# Side-chain swaps in a nanobody against YkoI

The target is the putative membrane protein YkoI from Kaistia, possibly a single domain of it: MSNALKPAVMALILLALSGAPAFANGCLSQSEARQAVQSGQAVSLSQLRAGIPGEVLSAQLCQSGGGLVYMVSVLVDGGQVKRLRVDATSGAVSGN

The starting nanobody, numbered sequentially along the chain: QVQLVESGGGLVQAGGSLRLSCAASERLSSIYVMGWFRQAPGKEREFVAAINFRKDKTDYADSVKGRFTISRDNNKNTISLQMNSLKPEDTAVYYCAAYTKAARPSDNLYDEHWGQGTQVTVSS

Computed backbone of the complex, before any changes:
């Protein structure tokens, strides 16, 4: 449902100042993410979950570097919140 | 929908102190985890401190341990970050974040909420 944001994203130049992958061009809506999993472009997060350390607080499927990655916030040992990237095909975890 | 409003940012000399506050539009008892992240220019957003309300546990990034203290005020639905012995490398936009049980059934058990951020600048 990020479709309501399309006019502001089309202004373009503002993207240069954003550090967050929250814009519609970078990250998929929940419905788009479901379609990506159904079509095989991404492995579901539930299938990749065993390789993710900690308790998942949030996850969002995003375009990065020519492929799809899950941007995940995890709660480690009930204390620290870490933000991780999980390759949506291989499940490879990076970030901190 | 939870709204988070940060305040207390500003300009301070190295070695000084600042206190940030974040007010939530809901009672803190309805929040699982709430805390602070920061983002310096050209860097990724990084964890600073958090309170786990269900475990009554606080935690800190190694870079701020002993200098920063997170606290809560249930009556005002607010968390605070007391920042002492500030260094130029603490300069960043500080964001409040909260994680609440998801309002709708979904793959995510929690909803993620962010404030707009407050600038902290530590001069040498």
């Amino acid at each position: 449902m990020s479709n309501a944001l399309k006019p502001a994203v089309m202004a373009l130049i503002l993207l240069a100042l954003s550090g967050a992958p929250a814009f519609a061009n970078g990250c998929l809506s929940q419905s788009e993410a479901r379609q990506a999993v159904q079509s095989g472009q991404a492995v579901s997060l539930s299938q990749l979950r065993a390789g993710i350390p900690g308790e998942v607080l949030s996850a969002q499927l995003c375009q990065s570097g020519g492929g799809l990655v899950y941007m995940v916030s995890v709660l480690v040992d009930g204390g620290q919140v870490k933000r991780l990237r999980v390759d949506a095909t291989s499940g490879a975890v990076s970030g901190n | 929908q939870v709204q988070l409003v940060e305040s207390g940012g500003g300009l301070v000399q190295a070695g000084g102190s600042l206190r940030l506050s974040c007010a939530a539009s809901e009672r803190l008892s309805s929040i699982y985890v709430m805390g602070w992240f920061r983002q310096a220019p050209g860097k990724e957003r990084e964890f600073v401190a958090a309170i786990n309300f269900r475990k009554d546990k606080t935690d800190y990034a190694d870079s701020v341990k002993g200098r920063f203290t997170i606290s809560r005020d249930n009556n005002k639905n607010t968390i605070s970050l007391q920042m002492n012995s500030l260094k130029p490398e603490d300069t960043a936009v500080y964001y409040c974040a909260a994680y609440t049980k998801a309002a709708r059934p979904s793959d995510n058990l929690y909803d993620e909420h962010w404030g707009q951020g407050t600038q902290v600048t530590v001069s040498s």

All structures and binding effects here are computed, not measured.

## Candidate 1: A50L + D59Y + Y110L

This variant's affinity is estimated to be far lower than that of the starting design, which remains the current lead. Originally, the binder's CDR2 residues A50 and D59 lie by target G79, with D59 also against Q80, while CDR3's Y110 hydrogen-bonds to target E55 and rests on L57. The variant has no reliable docking. Larger side chains may crowd the G79 region, though losing the ring at 110 could matter as much.

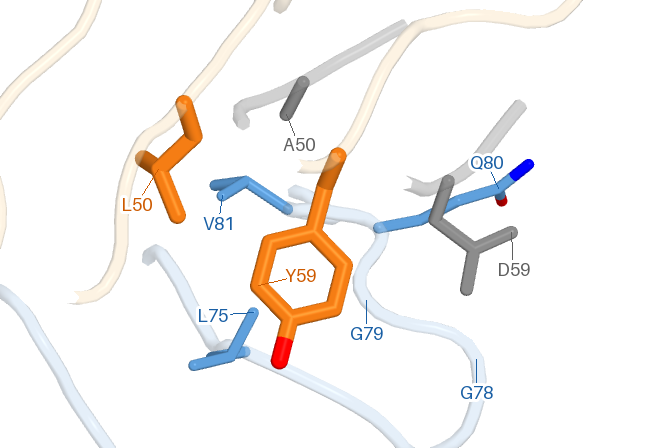
D59Y and A50L near target G78, G79 and Q80, with old side chains gray, new ones orange and target residues blue. In every panel, a dashed line is a polar contact in that particular model; a bond that most other predictions lack is treated as absent in the text.

## Candidate 2: D59S + A102S

Introduced into the starting design, this pair produces a predicted gain in binding and becomes the current lead. Binder S59 gives up the aspartate's packing on target Q80, keeps G79 and hydrogen-bonds to the backbone of G78. Binder Y110 also gains a main-chain hydrogen bond with target L57. A small hydroxyl plausibly suits a glycine loop with exposed backbone. CDR3 position 102 makes no lasting contact either way, but its share cannot be separated out.

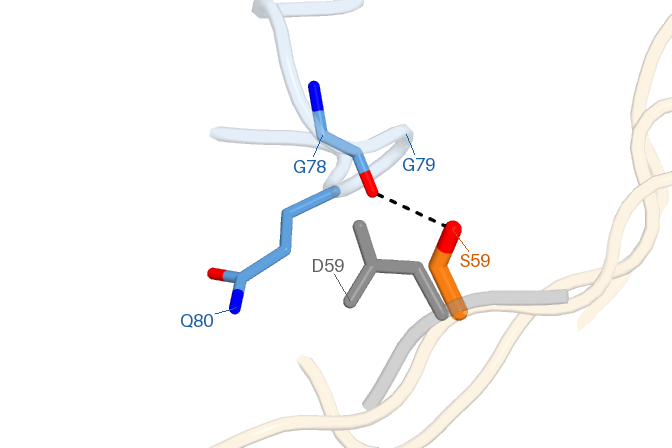
D59S beside target G78, G79 and Q80.

## Candidate 3: T100V + A103V

Per the model, these swaps probably leave affinity about where it is, so the current lead stays. Neither CDR3 position engages the target steadily, before or after. Extra hydrophobic surface presumably earns little when it has nothing to lie against.

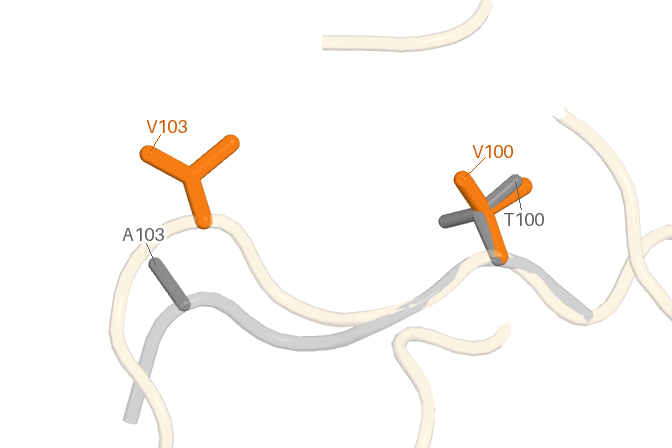
T100V and A103V, with no target residue near enough to draw.

## Candidate 4: Y32M + D107W + Y110N

Against the current lead, this candidate likely loses on binding and is dropped. In CDR1, Y32 hydrogen-bonds to target E55 and covers E55, L57 and L75; methionine only grazes the first two. N110 gives up the tyrosine's hold on E55 and L57 and just brushes A59 and Q60, while CDR3's W107 finds no steady partner.

The binder shifts, gaining a salt bridge from its R54 to target E55 but losing the S59 bond to G78. Removing both rings from around L57 seems the likeliest cost.

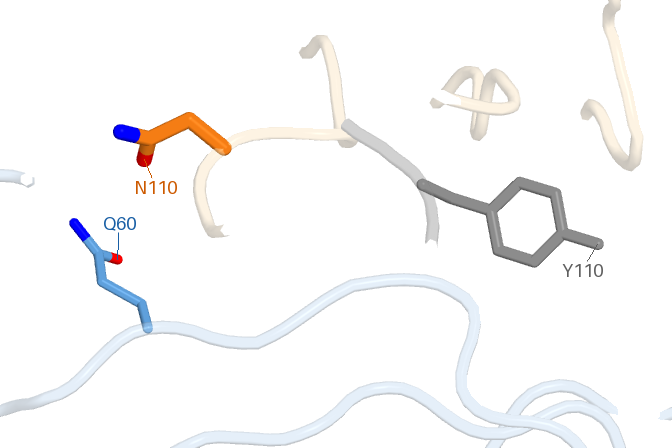
Y110N near target Q60, with the old binder laid onto the new pose.

## Candidate 5: Y32S + D107I + N108V

With these swaps, the binder is predicted to hold the target far less firmly, and they are set aside. S32 loses the tyrosine's contacts. In CDR3, N108 lies on target S58 and A59 and bonds to the A59 backbone, whereas V108 packs on V56. I107 picks up target S46 and R49.

The pose moves, however, and binder F37, F47 and S59 lose their contacts with target V81, Q80 and G78, respectively. The new packing apparently cannot pay for the old.

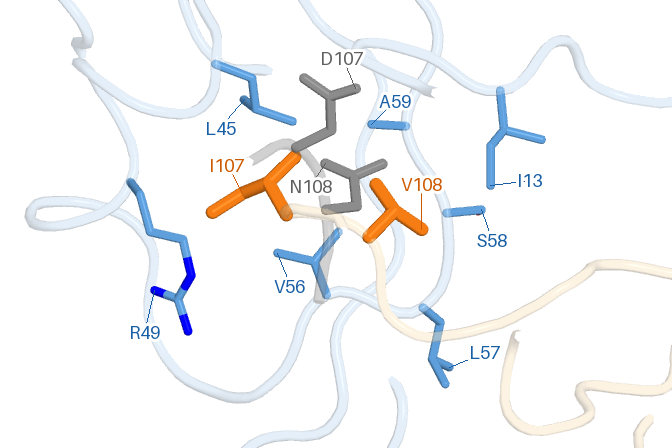
N108V and D107I with target L45, R49 and V56 through A59.

## Candidate 6: S59D + S102A + P105Y

The affinity of this variant is estimated to be far below that of the current lead, which stands. No dependable pose emerges. The reversions remove the serine that bonds to target G78, but they only restore the starting sequence, which does dock. That points to P105Y. Since P105 has no steady target contact, the contacts offer no explanation; an altered CDR3 conformation is one possibility.

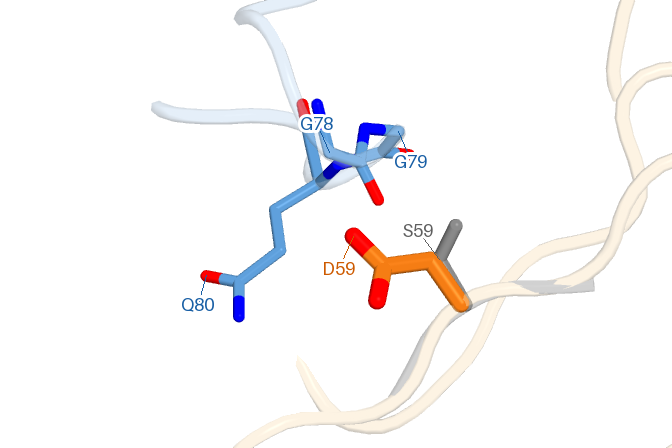
S59D by target G78, G79 and Q80, with the variant laid onto the earlier pose.

## Candidate 7: Y32E + S59T + N108W

Added to the current lead, this set produces a large predicted loss in binding and is discarded. The model cannot place the variant with confidence. Glutamate at 32 would put a negative charge where tyrosine bonds to target E55. Threonine adds a methyl by the G78 loop, and tryptophan replaces the small amide bonded to A59. Repulsion and crowding are both plausible.

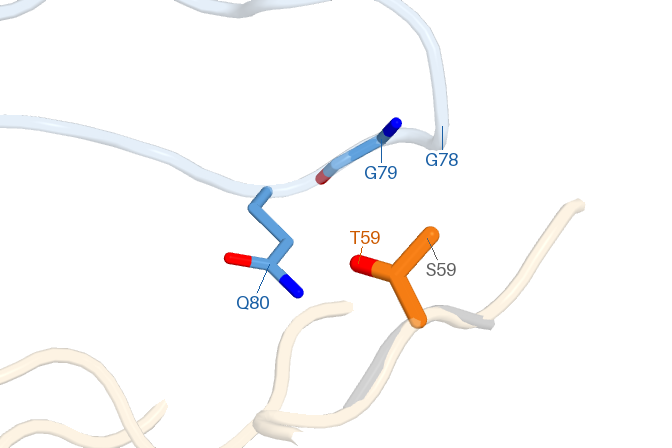
S59T near target G78, G79 and Q80, superposed on the earlier pose.

## Candidate 8: Y32G + Y99W + E112H

According to the model, these swaps probably lower affinity sharply, so none is kept. In the current lead's CDR3, Y99 packs on target L57 and S73 and hydrogen-bonds to S73. Binder E112 bonds to S58 and S73 and forms a salt bridge with R83. Tryptophan lacks the hydroxyl, histidine lacks the negative charge, and glycine at 32 offers nothing to E55. With so much changed, the uncertain docking has no single culprit.

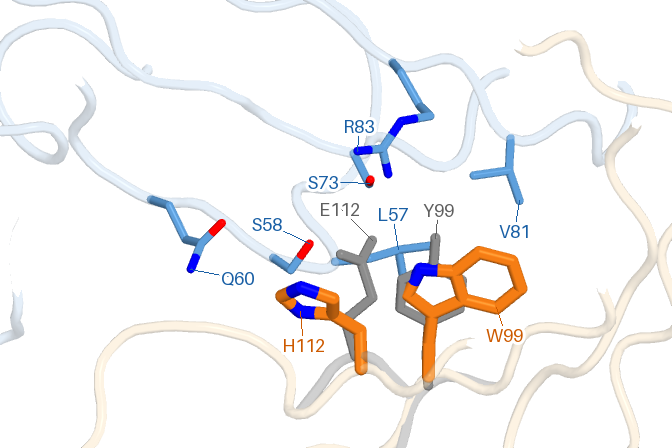
Y99W and E112H among target L57, S58, S73 and R83, with the variant placed on the earlier pose.

## Candidate 9: Y32A + S59D + N108T

Set against the current lead, this candidate likely loses on binding by a wide margin and goes no further. A32 makes none of the tyrosine's contacts, and D59 packs on target Q80 without the bond to G78. T108 lies along target V56 through A59 but lacks the asparagine's hydrogen bond. The pose shifts, and binder Y110 loses its main-chain bond to L57. Broader packing at 108 seems a poor trade for these more specific interactions.

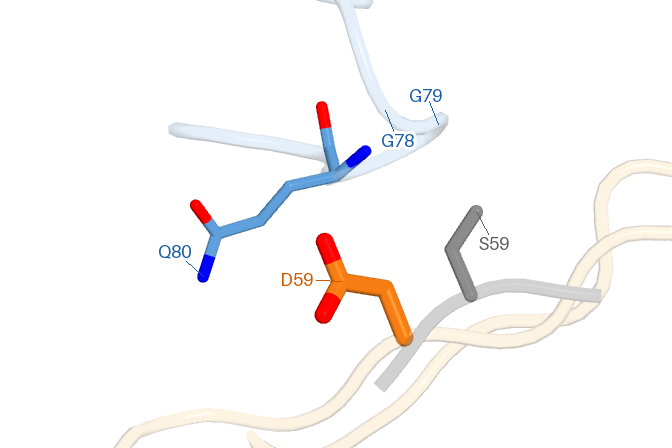
S59D alongside target G78, G79 and Q80.

## Candidate 10: Y32E + S59R + Y99I

Carrying these swaps, the binder is expected to grip the target much less firmly, and the current lead is unchanged. No convincing complex forms in the model. E32 would again face the like charge of target E55, arginine is far longer than the serine at the G78 loop, and isoleucine cannot reproduce the Y99 hydrogen bond to S73. Any of these could contribute.

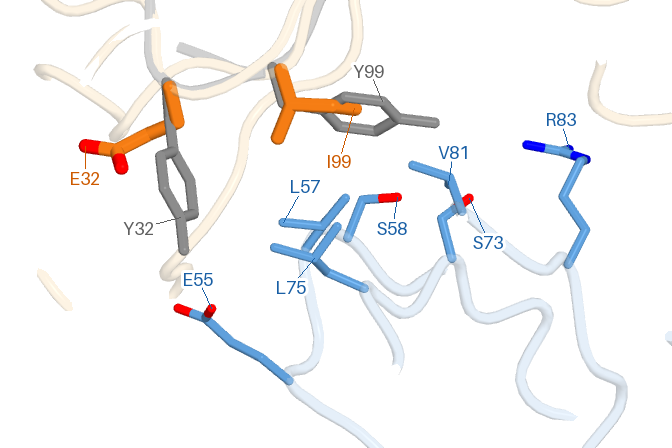
Y99I and Y32E with target E55, L57, S73 and L75, overlaid on the earlier pose.

## Candidate 11: Y99R + Y110F + E112S

This variant's estimated affinity falls far short of the current lead's, so it is dropped. Its placement is uncertain. R99 would bring positive charge near target R83 just as S112 removes the acid that pairs with it, an unpromising combination. F110 keeps the ring but lacks the hydroxyl to bond with target E55; in this company, we cannot tell whether that matters.

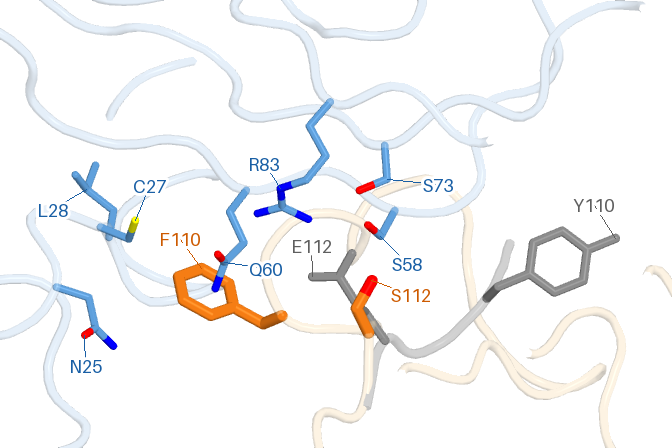
Y110F and E112S near target S58, Q60, S73 and R83, with the variant laid onto the earlier pose.

## Candidate 12: Y99I + R104Y

In the current lead, this pair produces a steep predicted loss in binding and is not retained. There is no trustworthy pose to inspect. Isoleucine removes the ring and hydroxyl that meet target L57 and S73, suggesting that hydrophobicity alone may not suffice at 99. However, CDR3's R104, which hydrogen-bonds to Q30 on a target helix, is replaced too.

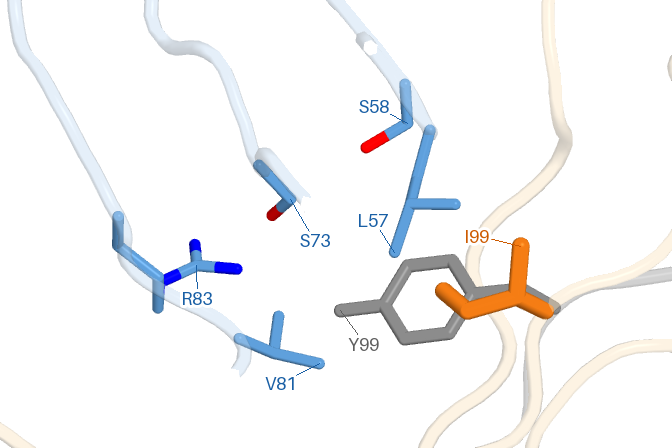
Y99I among target L57, S58, S73, V81 and R83, superposed on the earlier pose.

## Candidate 13: S59Y + Y110I

Per the model, these swaps probably cut affinity heavily, and the current lead stays. Docking is unresolved, as with the similar changes in candidate 1. Tyrosine may be too bulky where S59 meets target G78 and G79. Isoleucine at 110 removes the ring from target L57, and its branching could disturb the main-chain bond there.

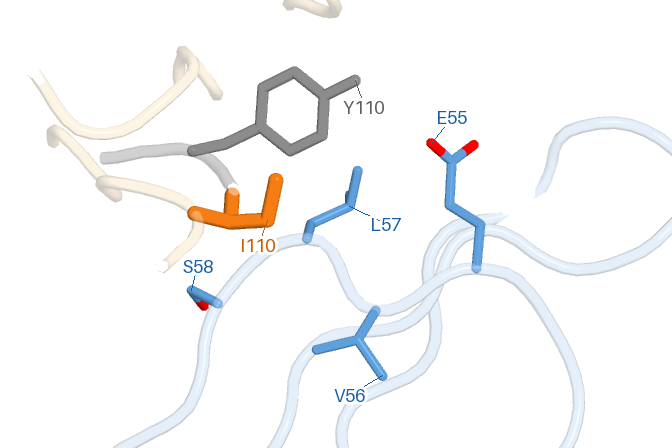
Y110I beside target E55 through S58, with the variant placed on the earlier pose.

## Candidate 14: Y99K + R104T + L109M

Against the current lead, this candidate likely loses badly on binding and is set aside. The model finds no settled arrangement. Lysine replaces the Y99 ring at target L57 and S73, threonine removes the arginine that reaches Q30, and methionine replaces a CDR3 leucine that only skims V56 and L57. I suspect position 99 most, given its contacts, though it never changes alone.

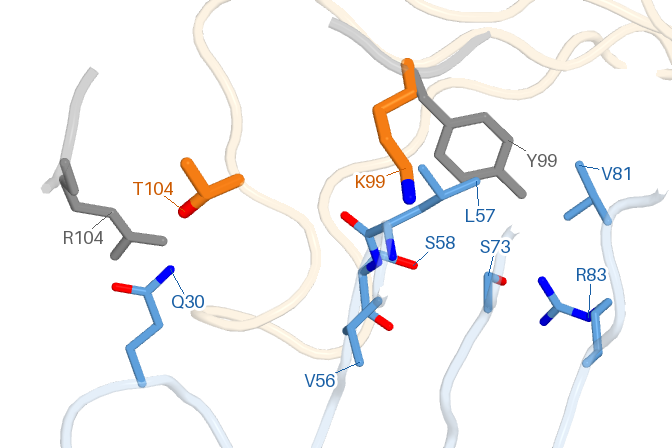
Y99K and R104T with target Q30, L57, S73 and R83, overlaid on the earlier pose.

## Candidate 15: Y32K + T100V + N108G

With these swaps, the binder is predicted to hold the target more firmly, and this becomes the current lead. K32 forms a salt bridge with target E55 and still packs on L57, although the L75 contact goes. G108 surrenders the bond to A59 and merely brushes V56; V100 makes no steady contact. Binder Y99 gains packing on target S58, and framework W114 on R83. The binder's E44 loses its salt bridge to R85, and Y110 its bond to E55.

Lysine is an attractive explanation, since it complements the acid and has a chain long enough to cover L57. Glycine may also let CDR3 settle differently, and the effects are not separated.

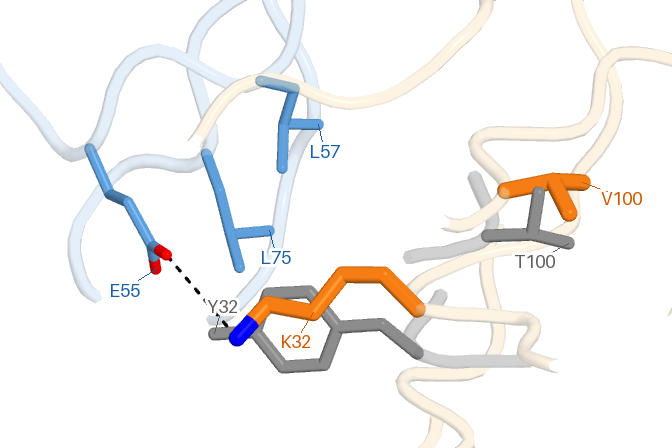
Y32K and T100V with target E55, L57 and L75.

## Candidate 16: K32Y + S59D + G108N

Affinity here is estimated to be lower than that of the current lead, so these reversions are not adopted. Y32 regains its hydrogen bond to target E55 and packing on L75, N108 bonds to A59 again, and D59 lies on G79 and Q80. Binder E44 and K57 also link to target R85 and D77, respectively. Yet the salt bridge to E55 and the serine's bond to G78 are gone, suggesting that a fuller set of contacts need not be a more favorable one.

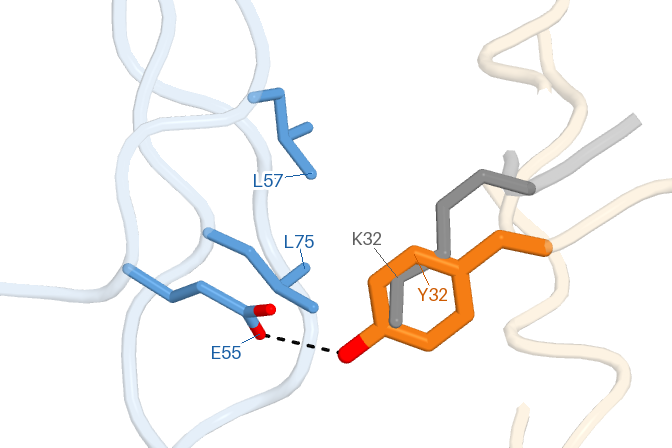
K32Y next to target E55, L57 and L75.

## Candidate 17: V33Y + E112S

Introduced into the current lead, this pair produces a large predicted loss in binding and is discarded. No reliable pose results. CDR1's V33 packs on target L75, where tyrosine may not fit. Serine at 112 cannot form the salt bridge to R83 and is probably too short to bond with both S58 and S73.

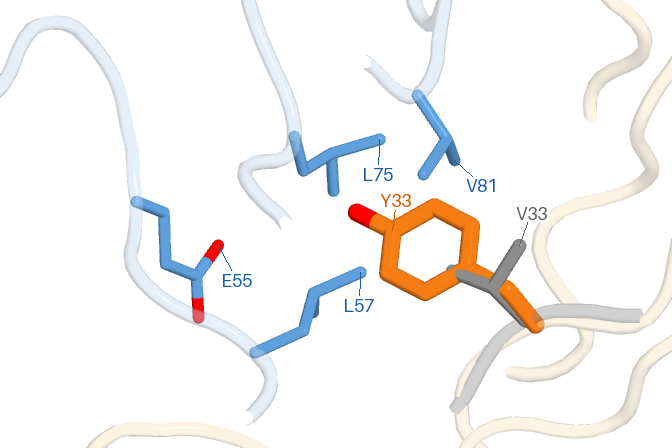
V33Y near target E55, L57, L75 and V81, with the variant laid onto the earlier pose.

## Candidate 18: R104S + P105S + D107E

Per the model, these swaps probably boost affinity, and all are carried forward. None of these CDR3 positions contacts the target steadily before or after; the earlier bond from R104 to target Q30 is already absent in the current lead. The contacts therefore do not explain the gain, which might reflect loop flexibility or reduced positive charge.

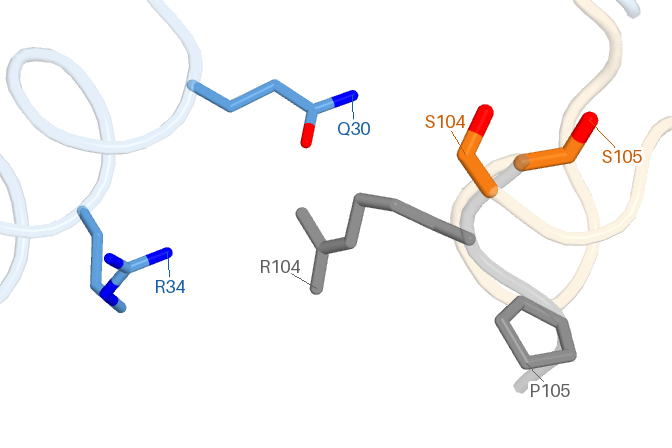
R104S and P105S with target Q30 and R34.

## The final design

Candidate 18 is the best overall, with a confidently modelled interface and predicted binding far better than at the start. It carries Y32K + D59S + T100V + A102S + R104S + P105S + D107E + N108G.

Its sequence: QVQLVESGGGLVQAGGSLRLSCAASERLSSIKVMGWFRQAPGKEREFVAAINFRKDKTSYADSVKGRFTISRDNNKNTISLQMNSLKPEDTAVYYCAAYVKSASSSEGLYDEHWGQGTQVTVSS

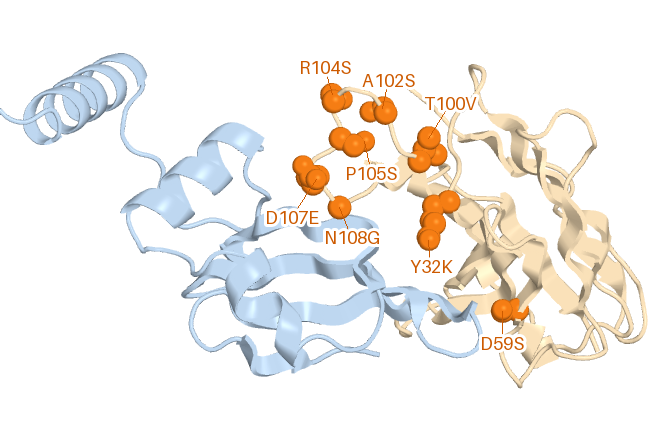
The final complex, with the target pale blue, the binder pale orange and side chains that differ from the start as orange spheres.

## What the predictions favor

The modelled interface centers on the target's strands, and because swaps always come in groups, individual preferences remain inferences. Around target E55 and L57, the predictions favor lysine at binder 32, with tyrosine workable, and tyrosine at 110, whose main chain bonds to L57. Around S58, S73 and R83, they favor tyrosine at 99 and glutamate at 112. At the G78 loop they favor a small serine at 59.

Hydrophobic support comes from binder V33 on target L75, L109 on V56 and S58, and framework F37, F47 and W114 across Q80, V81 and R83. The Y60 backbone also bonds to Q80. Glycine at 108 and polar residues at 104, 105 and 107 accompany predicted gains for less evident reasons.

The predictions argue against short or acidic side chains at 32, added bulk at 33 or 59, and replacing Y99, Y110 or E112.